# Side-chain changes in a minibinder against a WYL domain-containing protein

The binder covers a surface formed by one helix of the target, the strands beside it and their neighboring loops, where nonpolar side chains lie among polar and charged ones. The target is a WYL domain-containing protein from Sphingomonadales, and the binder is an 86-residue minibinder. All structures and outcomes described here are model predictions, and none comes from an experiment.

Target sequence: MQHNSPTIADLGQTLAQAIRNKQMVQAVYNAVPMDLAPHQIFVRNDALYVSAFNPQKKRREDESPALGHFKIAGLTNLHLTQDQFAPLPEEGRRLPRESDQLIFAID

Starting binder: LSFLPKDEQVRIAEEMVRNYERASYRLIRLLKKLGKAAEDLVFTLEFQIKIVKFQGRAFIHKVLGLAKEEDAEGGEDEAEEARRNQ

In silico complex, binder last:
């Protein structure tokens, strides 16, 4: 009825669906529009994060692709796209900190 | 709820999470009997249980004074790096 911002649970659900289906999402993060390939949802410092690959990020030729880590509450205009992605190798999916608590991960 | 003693706030939050989990698993079991047709609903419920447990834990940490301030730059590094490269 009244237009409301999506909750953290709504954002998490959209990202979990994208991870399940290996679907790219589009979102705005810190005022920057981006395409993301979500891989993992984890908790850090009582906040929910998503590990995702941004194919538009410029990388040096000798730099390996790496997941970025995005605070889910900072994602706006989040939606699934029709594009699918291949996950990064498992070696590239290690969470950055030992204290990070994995909630959900790409298969 | 903030007017209650902290131990009561924790107890209530824990009970609410347990009740949500219990009710959700009862529904999951029913939906699994429907097979493929309910698969998307089972996935949704299983994931939402994880979120509710996270939210409950975060609330309890806040009540007990264990919450840590978020590093404002934890995820911002990726966005700032993209801008800087161009």
């Amino acid at each position: 009825m009244q237009h409301n911002s999506p909750t953290i649970a709504d954002l998490g659900q959209t990202l979990a669906q994208a991870i399940r289906n290996k679907q790219m999402v589009q979102a705005v993060y810190n005022a920057v529009p981006m395409d993301l390939a979500p891989h993992q949802i984890f908790v850090r410092n009582d906040a929910l994060y998503v590990s995702a690959f941004n194919p538009q990020k410029k990388r040096r030729e000798d730099e390996s692709p790496a997941l970025g880590h995005f605070k889910i509450a900072g994602l706006t205009n989040l939606h699934l796209t029709q594009d699918q992605f291949a996950p990064l190798p498992e070696e590239g999916r290690r969470l950055p900190r030992e204290s990070d608590q994995l909630i959900f991960a790409i298969d | 709820l903030s007017f209650l003693p902290k131990d009561e706030q924790v107890r209530i939050a824990e009970e609410m999470v347990r009740n949500y989990e219990r009710a959700s698993y009862r529904l999951i079991r029913l939906l699994k009997k429907l097979g493929k047709a309910a698969e998307d609903l089972v996935f949704t419920l299983e994931f939402q249980i994880k979120i509710v447990k996270f939210q409950g834990r975060a609330f309890i940490h806040k009540v007990l004074g264990l919450a840590k301030e978020e590093d404002a730059e934890g995820g911002e590094d990726e966005a700032e790096e993209a801008r800087r490269n161009q």

The binder's second helix runs from target Arg20, across Gln13 and Ala9, toward Asp46. The loop and third helix that follow it reach target Asn45, Lys57 and Val32. Each mutant is made from, and compared with, the best design so far, called the parent.

## Phe47 to Ser

Changing Phe47 to Ser is expected to weaken the complex. In the parent, this ring on the second helix packs against target Gly12, Gln13, Ala16, Ile41 and Phe104. Serine only grazes Gln13, Ala16 and Phe104, and binder Ile51 trades its contact with target Leu48 for one with Gly12. A small polar side chain probably leaves this largely nonpolar patch underfilled.

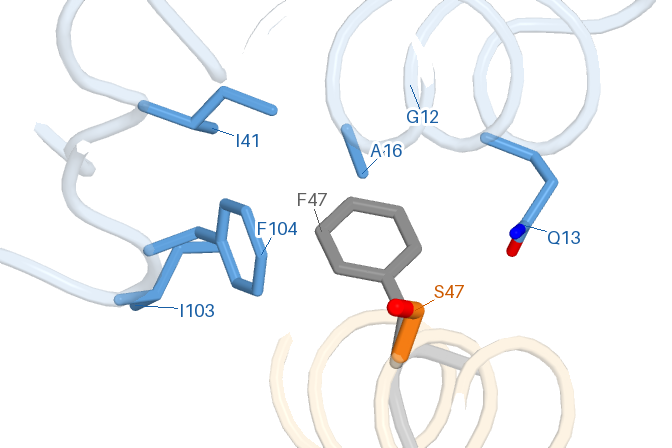
Phe47 to Ser near target Gly12, Gln13, Ala16, Ile41 and Phe104, with the old side chain in gray, the new one in orange and target residues in blue. Throughout, dashed lines are the polar contacts of just the one model drawn; the description keeps to bonds found in a majority of the models.

## Arg83 to Pro

With Arg83 changed to Pro, the binder is predicted to bind about as well as the parent. This third-helix arginine rests on target Val32, whereas proline just brushes Asn30. The pose shifts, and binder Glu78 leaves target Phe70. Since proline also tends to disrupt helices, its tolerance suggests that this end of the binder contributes little as it stands.

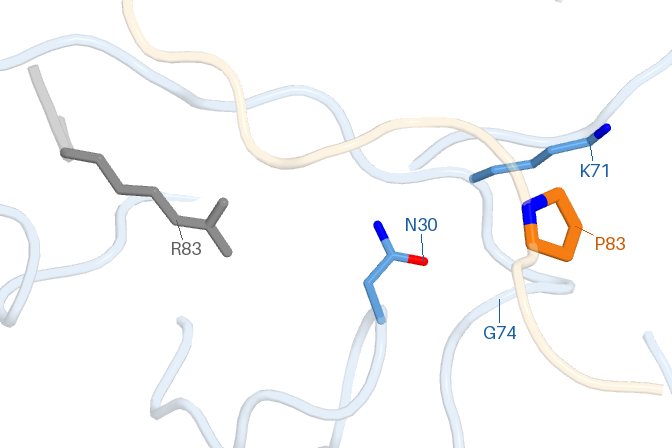
Arg83 to Pro near target Asn30, Lys71 and Gly74, with the old binder overlaid on the new pose.

## Arg83 to Lys

Relative to the parent, Arg83 to Lys makes the modelled interaction neither stronger nor weaker. Lysine keeps the positive charge but forms no lasting contact with Val32 or any other target residue, and binder Glu78 again loses target Phe70. Both changes at this position suggest that the Val32 contact is dispensable.

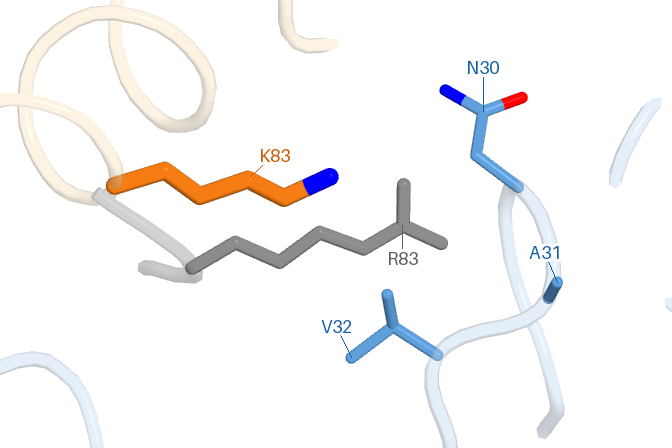
Arg83 to Lys near target Asn30, Ala31 and Val32.

## Glu81 to Ala

Glu81 to Ala is expected to leave the strength of the complex essentially unchanged. The third-helix glutamate packs against target Lys57 and forms a salt bridge with it. Alanine does neither, and binder Glu78 comes away from target Phe70. Salt bridges exposed to water often add little, which may be the case here.

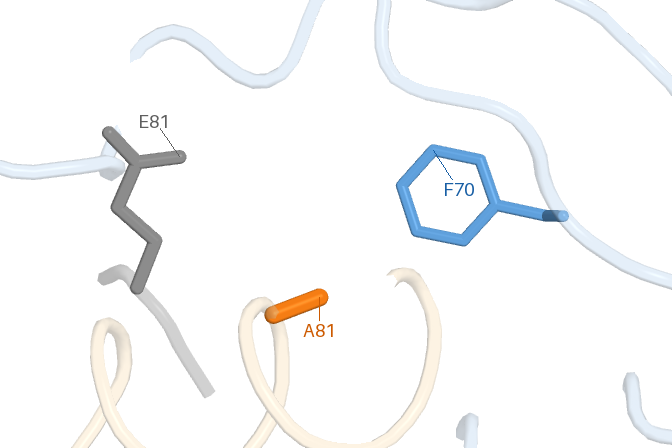
Glu81 to Ala near target Phe70, with the old binder overlaid on the new pose.

## Ala67 to Asp

After Ala67 becomes Asp, predicted affinity stays level with the parent's. Both side chains at this loop position only skim target Asp46, so the added negative charge is probably too loosely placed to repel it much. Binder Lys68 stops packing on target Asn45, with no evident cost in this mutant.

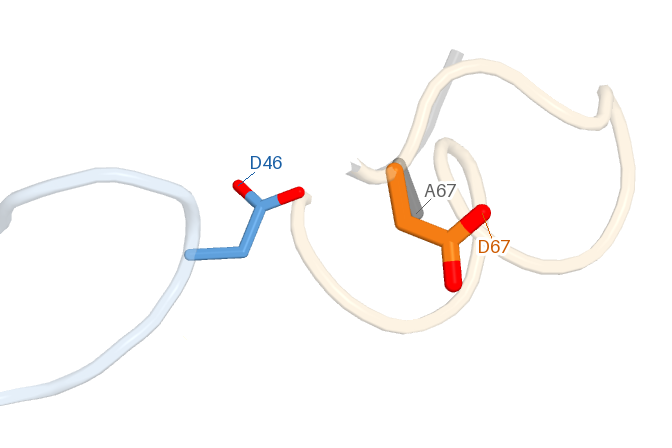
Ala67 to Asp beside target Asp46.

## Glu39 to Leu

Compared with the parent, Glu39 to Leu leaves the computed interaction about as strong. This second-helix position has only a glancing contact with target Arg20 before and after the change. The salt bridge to that arginine comes from binder Asp40, which may explain why the neighboring charge can be spared.

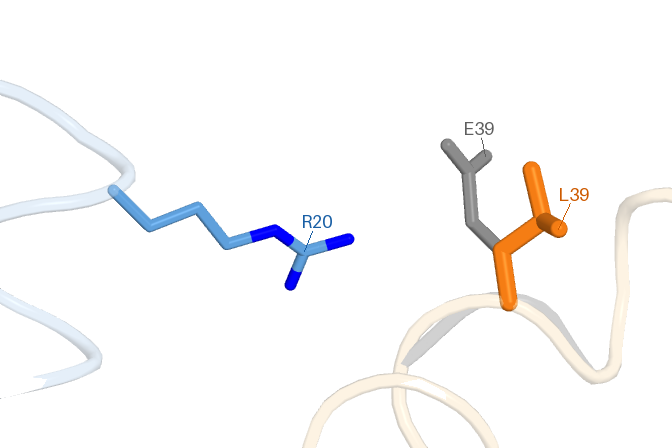
Glu39 to Leu beside target Arg20.

## Ala67 to Tyr

Ala67 to Tyr is expected neither to strengthen nor to weaken the complex. Alanine's faint contact with target Asp46 disappears, and the tyrosine ring finds no stable partner. Small, acidic and aromatic side chains fare alike here, consistent with a position at the margin of the interface.

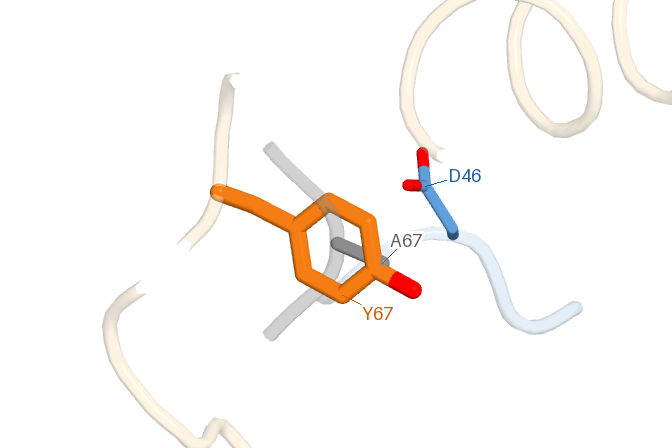
Ala67 to Tyr near target Asp46.

## Asn85 to Arg

Once Asn85 is changed to Arg, the binder shows a predicted gain in affinity over the parent. The asparagine, near the end of the third helix, lightly touches target Lys58. Arginine instead lies close to target Lys57, a pairing of like charges that would ordinarily be unfavorable. The contacts therefore do not explain the gain. This mutant becomes the parent.

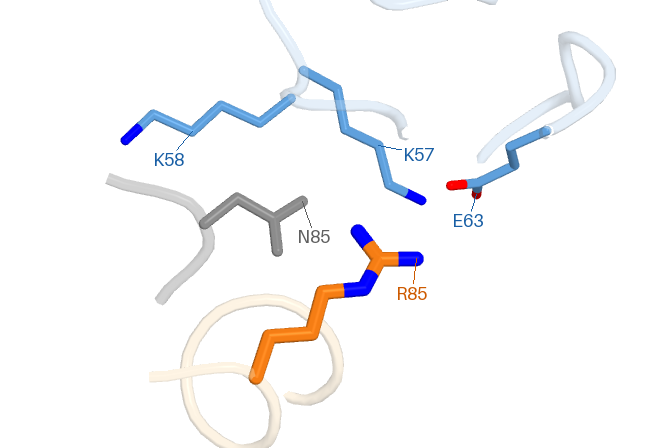
Asn85 to Arg near target Lys57, Lys58 and Glu63, with the old binder overlaid on the new pose.

## Asp77 to Trp

Relative to the new parent, Asp77 to Trp makes the modelled interaction weaker. In this parent, the loop aspartate forms a hydrogen bond with target Tyr29. Tryptophan makes no persistent contact with the target, and the pose shifts. The loss may reflect the missing hydrogen bond, the difficulty of accommodating a bulky ring, or both.

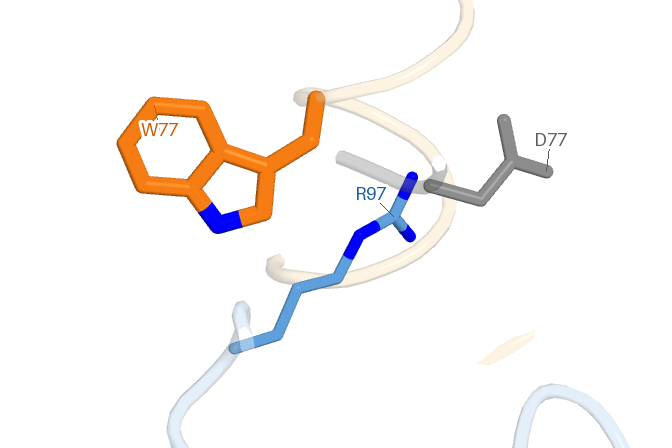
Asp77 to Trp near target Arg97, with the old binder overlaid on the new pose.

## Gln48 to Tyr

Gln48 to Tyr is expected to leave the complex about as stable as before. From the second helix, glutamine forms hydrogen bonds with target Gln13 and the backbone of Ala9. Tyrosine packs on those same residues and hydrogen-bonds to Asp10. The pose moves, and binder Lys50 loses its hydrogen bond to the backbone of target Ile103. The new contacts appear to offset those lost, and the parent keeps Gln48.

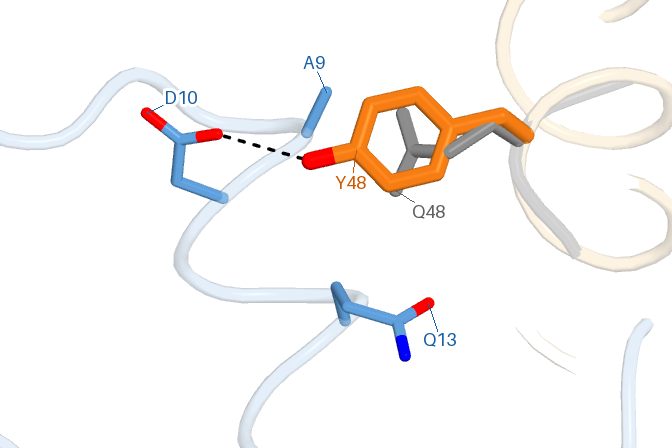
Gln48 to Tyr beside target Ala9, Asp10 and Gln13.

## Phe54 to Arg

After Phe54 is changed to Arg, the binder shows a predicted loss in affinity. This second-helix ring packs against target Val43, Asp46, Ala47 and Leu48. Arginine keeps only Val43 of these, reaching instead to Ile103 and forming a hydrogen bond with Gln101. The pose shifts, and binder Lys50 again loses its bond to the Ile103 backbone. A flexible, charged chain seems a poor substitute for a flat ring on this mostly nonpolar patch.

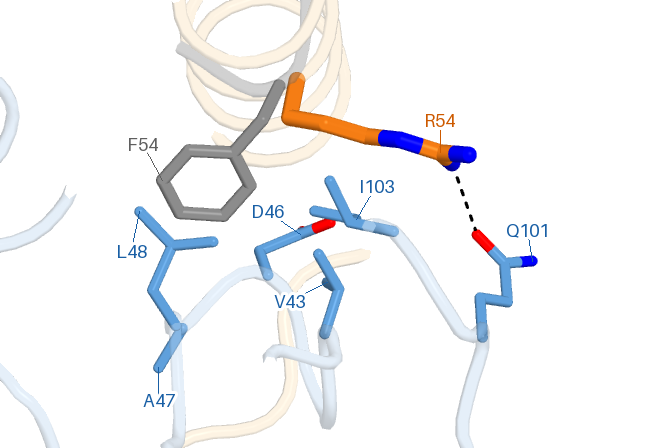
Phe54 to Arg among target Val43, Asp46, Ala47, Leu48, Gln101 and Ile103.

## Glu73 to Asp

Against the parent, Glu73 to Asp makes the computed interaction stronger. The loop glutamate forms a salt bridge with target Arg97. Aspartate retains that bridge, packs against target Arg44 and Arg97, and adds a hydrogen bond to Asn45 and a backbone hydrogen bond with Arg97. The charge is the same, so the benefit probably comes from a side chain one carbon shorter that lets the loop sit closer to the target. This mutant, which also carries Arg85, becomes the parent.

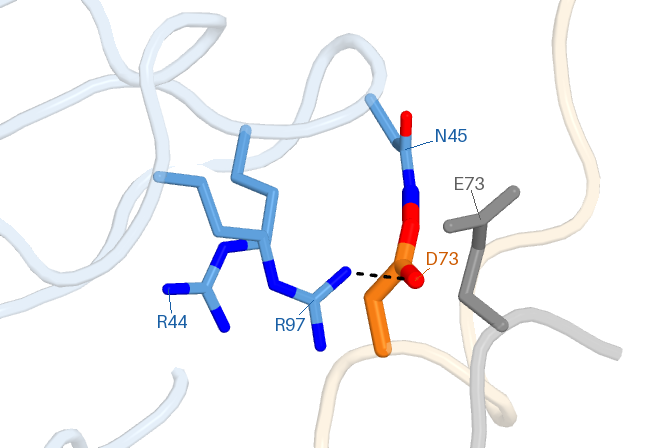
Glu73 to Asp among target Arg44, Asn45 and Arg97.

## Asp77 to Gln

Asp77 to Gln is expected to make no real difference to the strength of the complex. In the current parent, Asp77 only brushes target His69 and Phe70, and glutamine holds no contact at all. The pose shifts and the loop changes partners. Binder Asp73 loses its salt bridge with target Arg97, and binder Lys68 leaves target Asn45. Meanwhile, binder Asp73, Gly75 and Glu76 gain hydrogen bonds to target Tyr29, the His69 backbone and Asn30, respectively. These exchanges may roughly cancel, and the change is not kept.

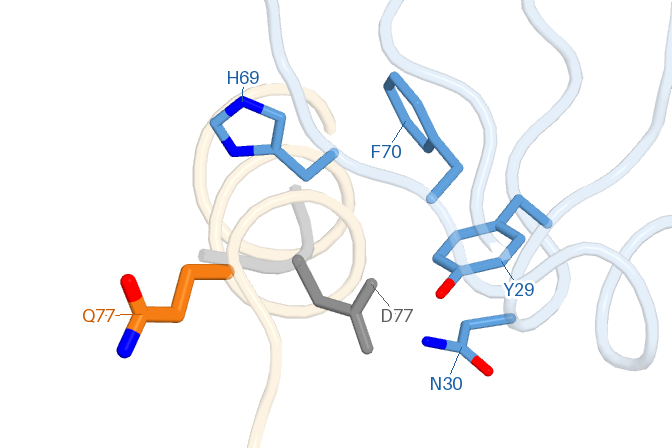
Asp77 to Gln near target Tyr29, Asn30, His69 and Phe70.

## Phe54 to Ser

With Phe54 changed to Ser, predicted affinity falls below the parent's. Serine makes only slight contact with target Val43 and Leu48, where the ring packs on both as well as Asp46 and Ala47. The pose shifts, and salt bridges from binder Glu70 to target Lys71 and from binder Asp73 to target Arg97 are lost. Together with the arginine mutant, this suggests that the site needs nonpolar bulk.

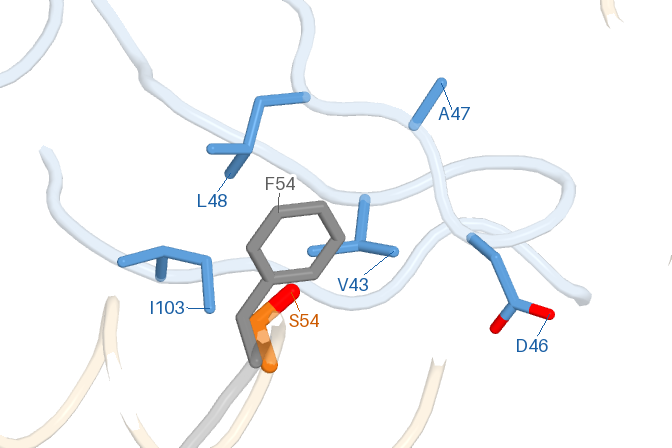
Phe54 to Ser among target Val43, Asp46, Ala47, Leu48 and Ile103.

## Asp73 to Tyr

Relative to the parent, Asp73 to Tyr makes the modelled interaction far weaker. Tyrosine keeps none of the aspartate's contacts with target Arg44, Asn45 and Arg97, and a new backbone hydrogen bond from binder Gly75 to target Tyr29 does not compensate. A large neutral ring appears ill suited to this positively charged site, where both acidic side chains find a partner.

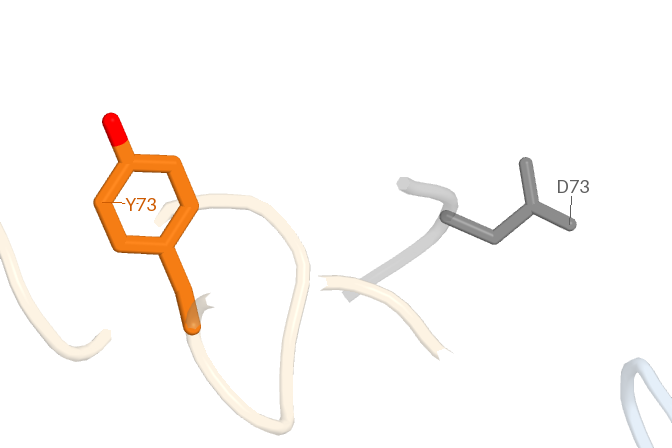
Asp73 to Tyr, with the old binder overlaid on the new pose.

## Lys68 to Leu

Lys68 to Leu is expected to weaken the complex greatly. Both side chains at this loop position pack on target Asn45, although the pose shifts with leucine. The contacts do not account for so large a loss, especially as earlier mutants give up the Asn45 contact without penalty. Lysine's charge or flexibility may help the loop keep its position, but this is conjecture.

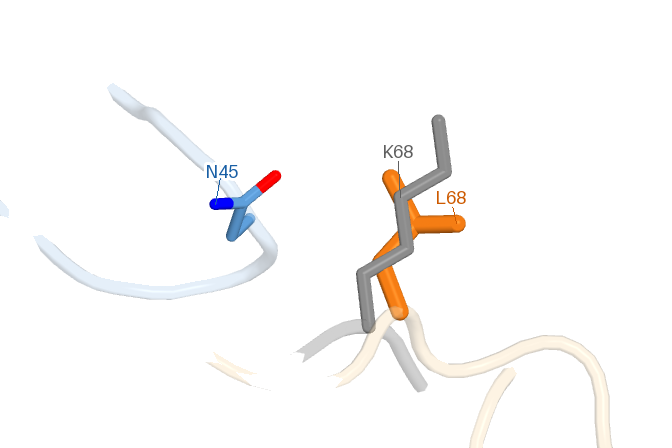
Lys68 to Leu beside target Asn45.

## The final design

The best design carries Asn85 to Arg and Glu73 to Asp. It is predicted to bind far better than the starting binder, and its interface is modelled with confidence.

Final binder: LSFLPKDEQVRIAEEMVRNYERASYRLIRLLKKLGKAAEDLVFTLEFQIKIVKFQGRAFIHKVLGLAKEEDADGGEDEAEEARRRQ

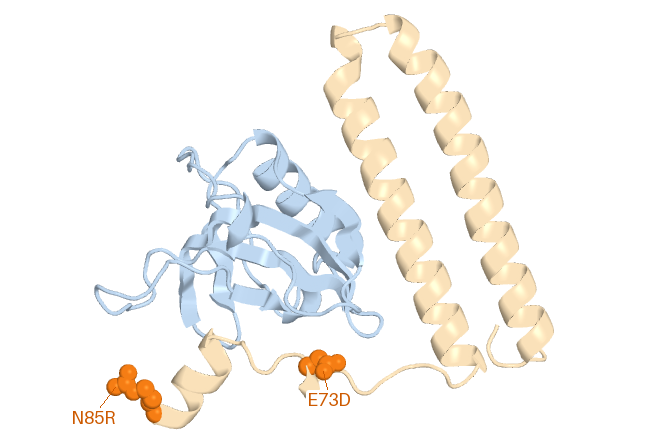
The whole final complex, with the target in pale blue, the binder in pale orange and the side chains that differ from the start as orange spheres.

## What the target wants from a binder

The predictions favor a helix that presents large nonpolar side chains at binder positions 47 and 54. Phe47 covers the patch around target Ala16, Ile41 and Phe104, and Phe54 covers Val43, Ala47 and Leu48. Binder Phe43 and Ile51 extend this packing, although neither is varied here. Polar contacts surround it, from binder Asp40 to target Arg20, Thr44 and Gln48 to Gln13, Lys50 to the Ile103 backbone, and His61 to Asp46. Of these positions only 48 is tested, and it also accepts tyrosine.

In the loop, the predictions favor a short acidic side chain at binder position 73, facing target Arg44, Asn45 and Arg97, with Glu70 nearby pairing with target Lys71. They also prefer lysine at binder position 68 and arginine at 85, for reasons the contacts leave unclear. Binder positions 39, 67, 81 and 83 tolerate the changes tried but gain nothing from them. The changes predicted to be worth avoiding are small polar or charged replacements for the central phenylalanines, bulky aromatic rings at 73 or 77, and leucine at 68.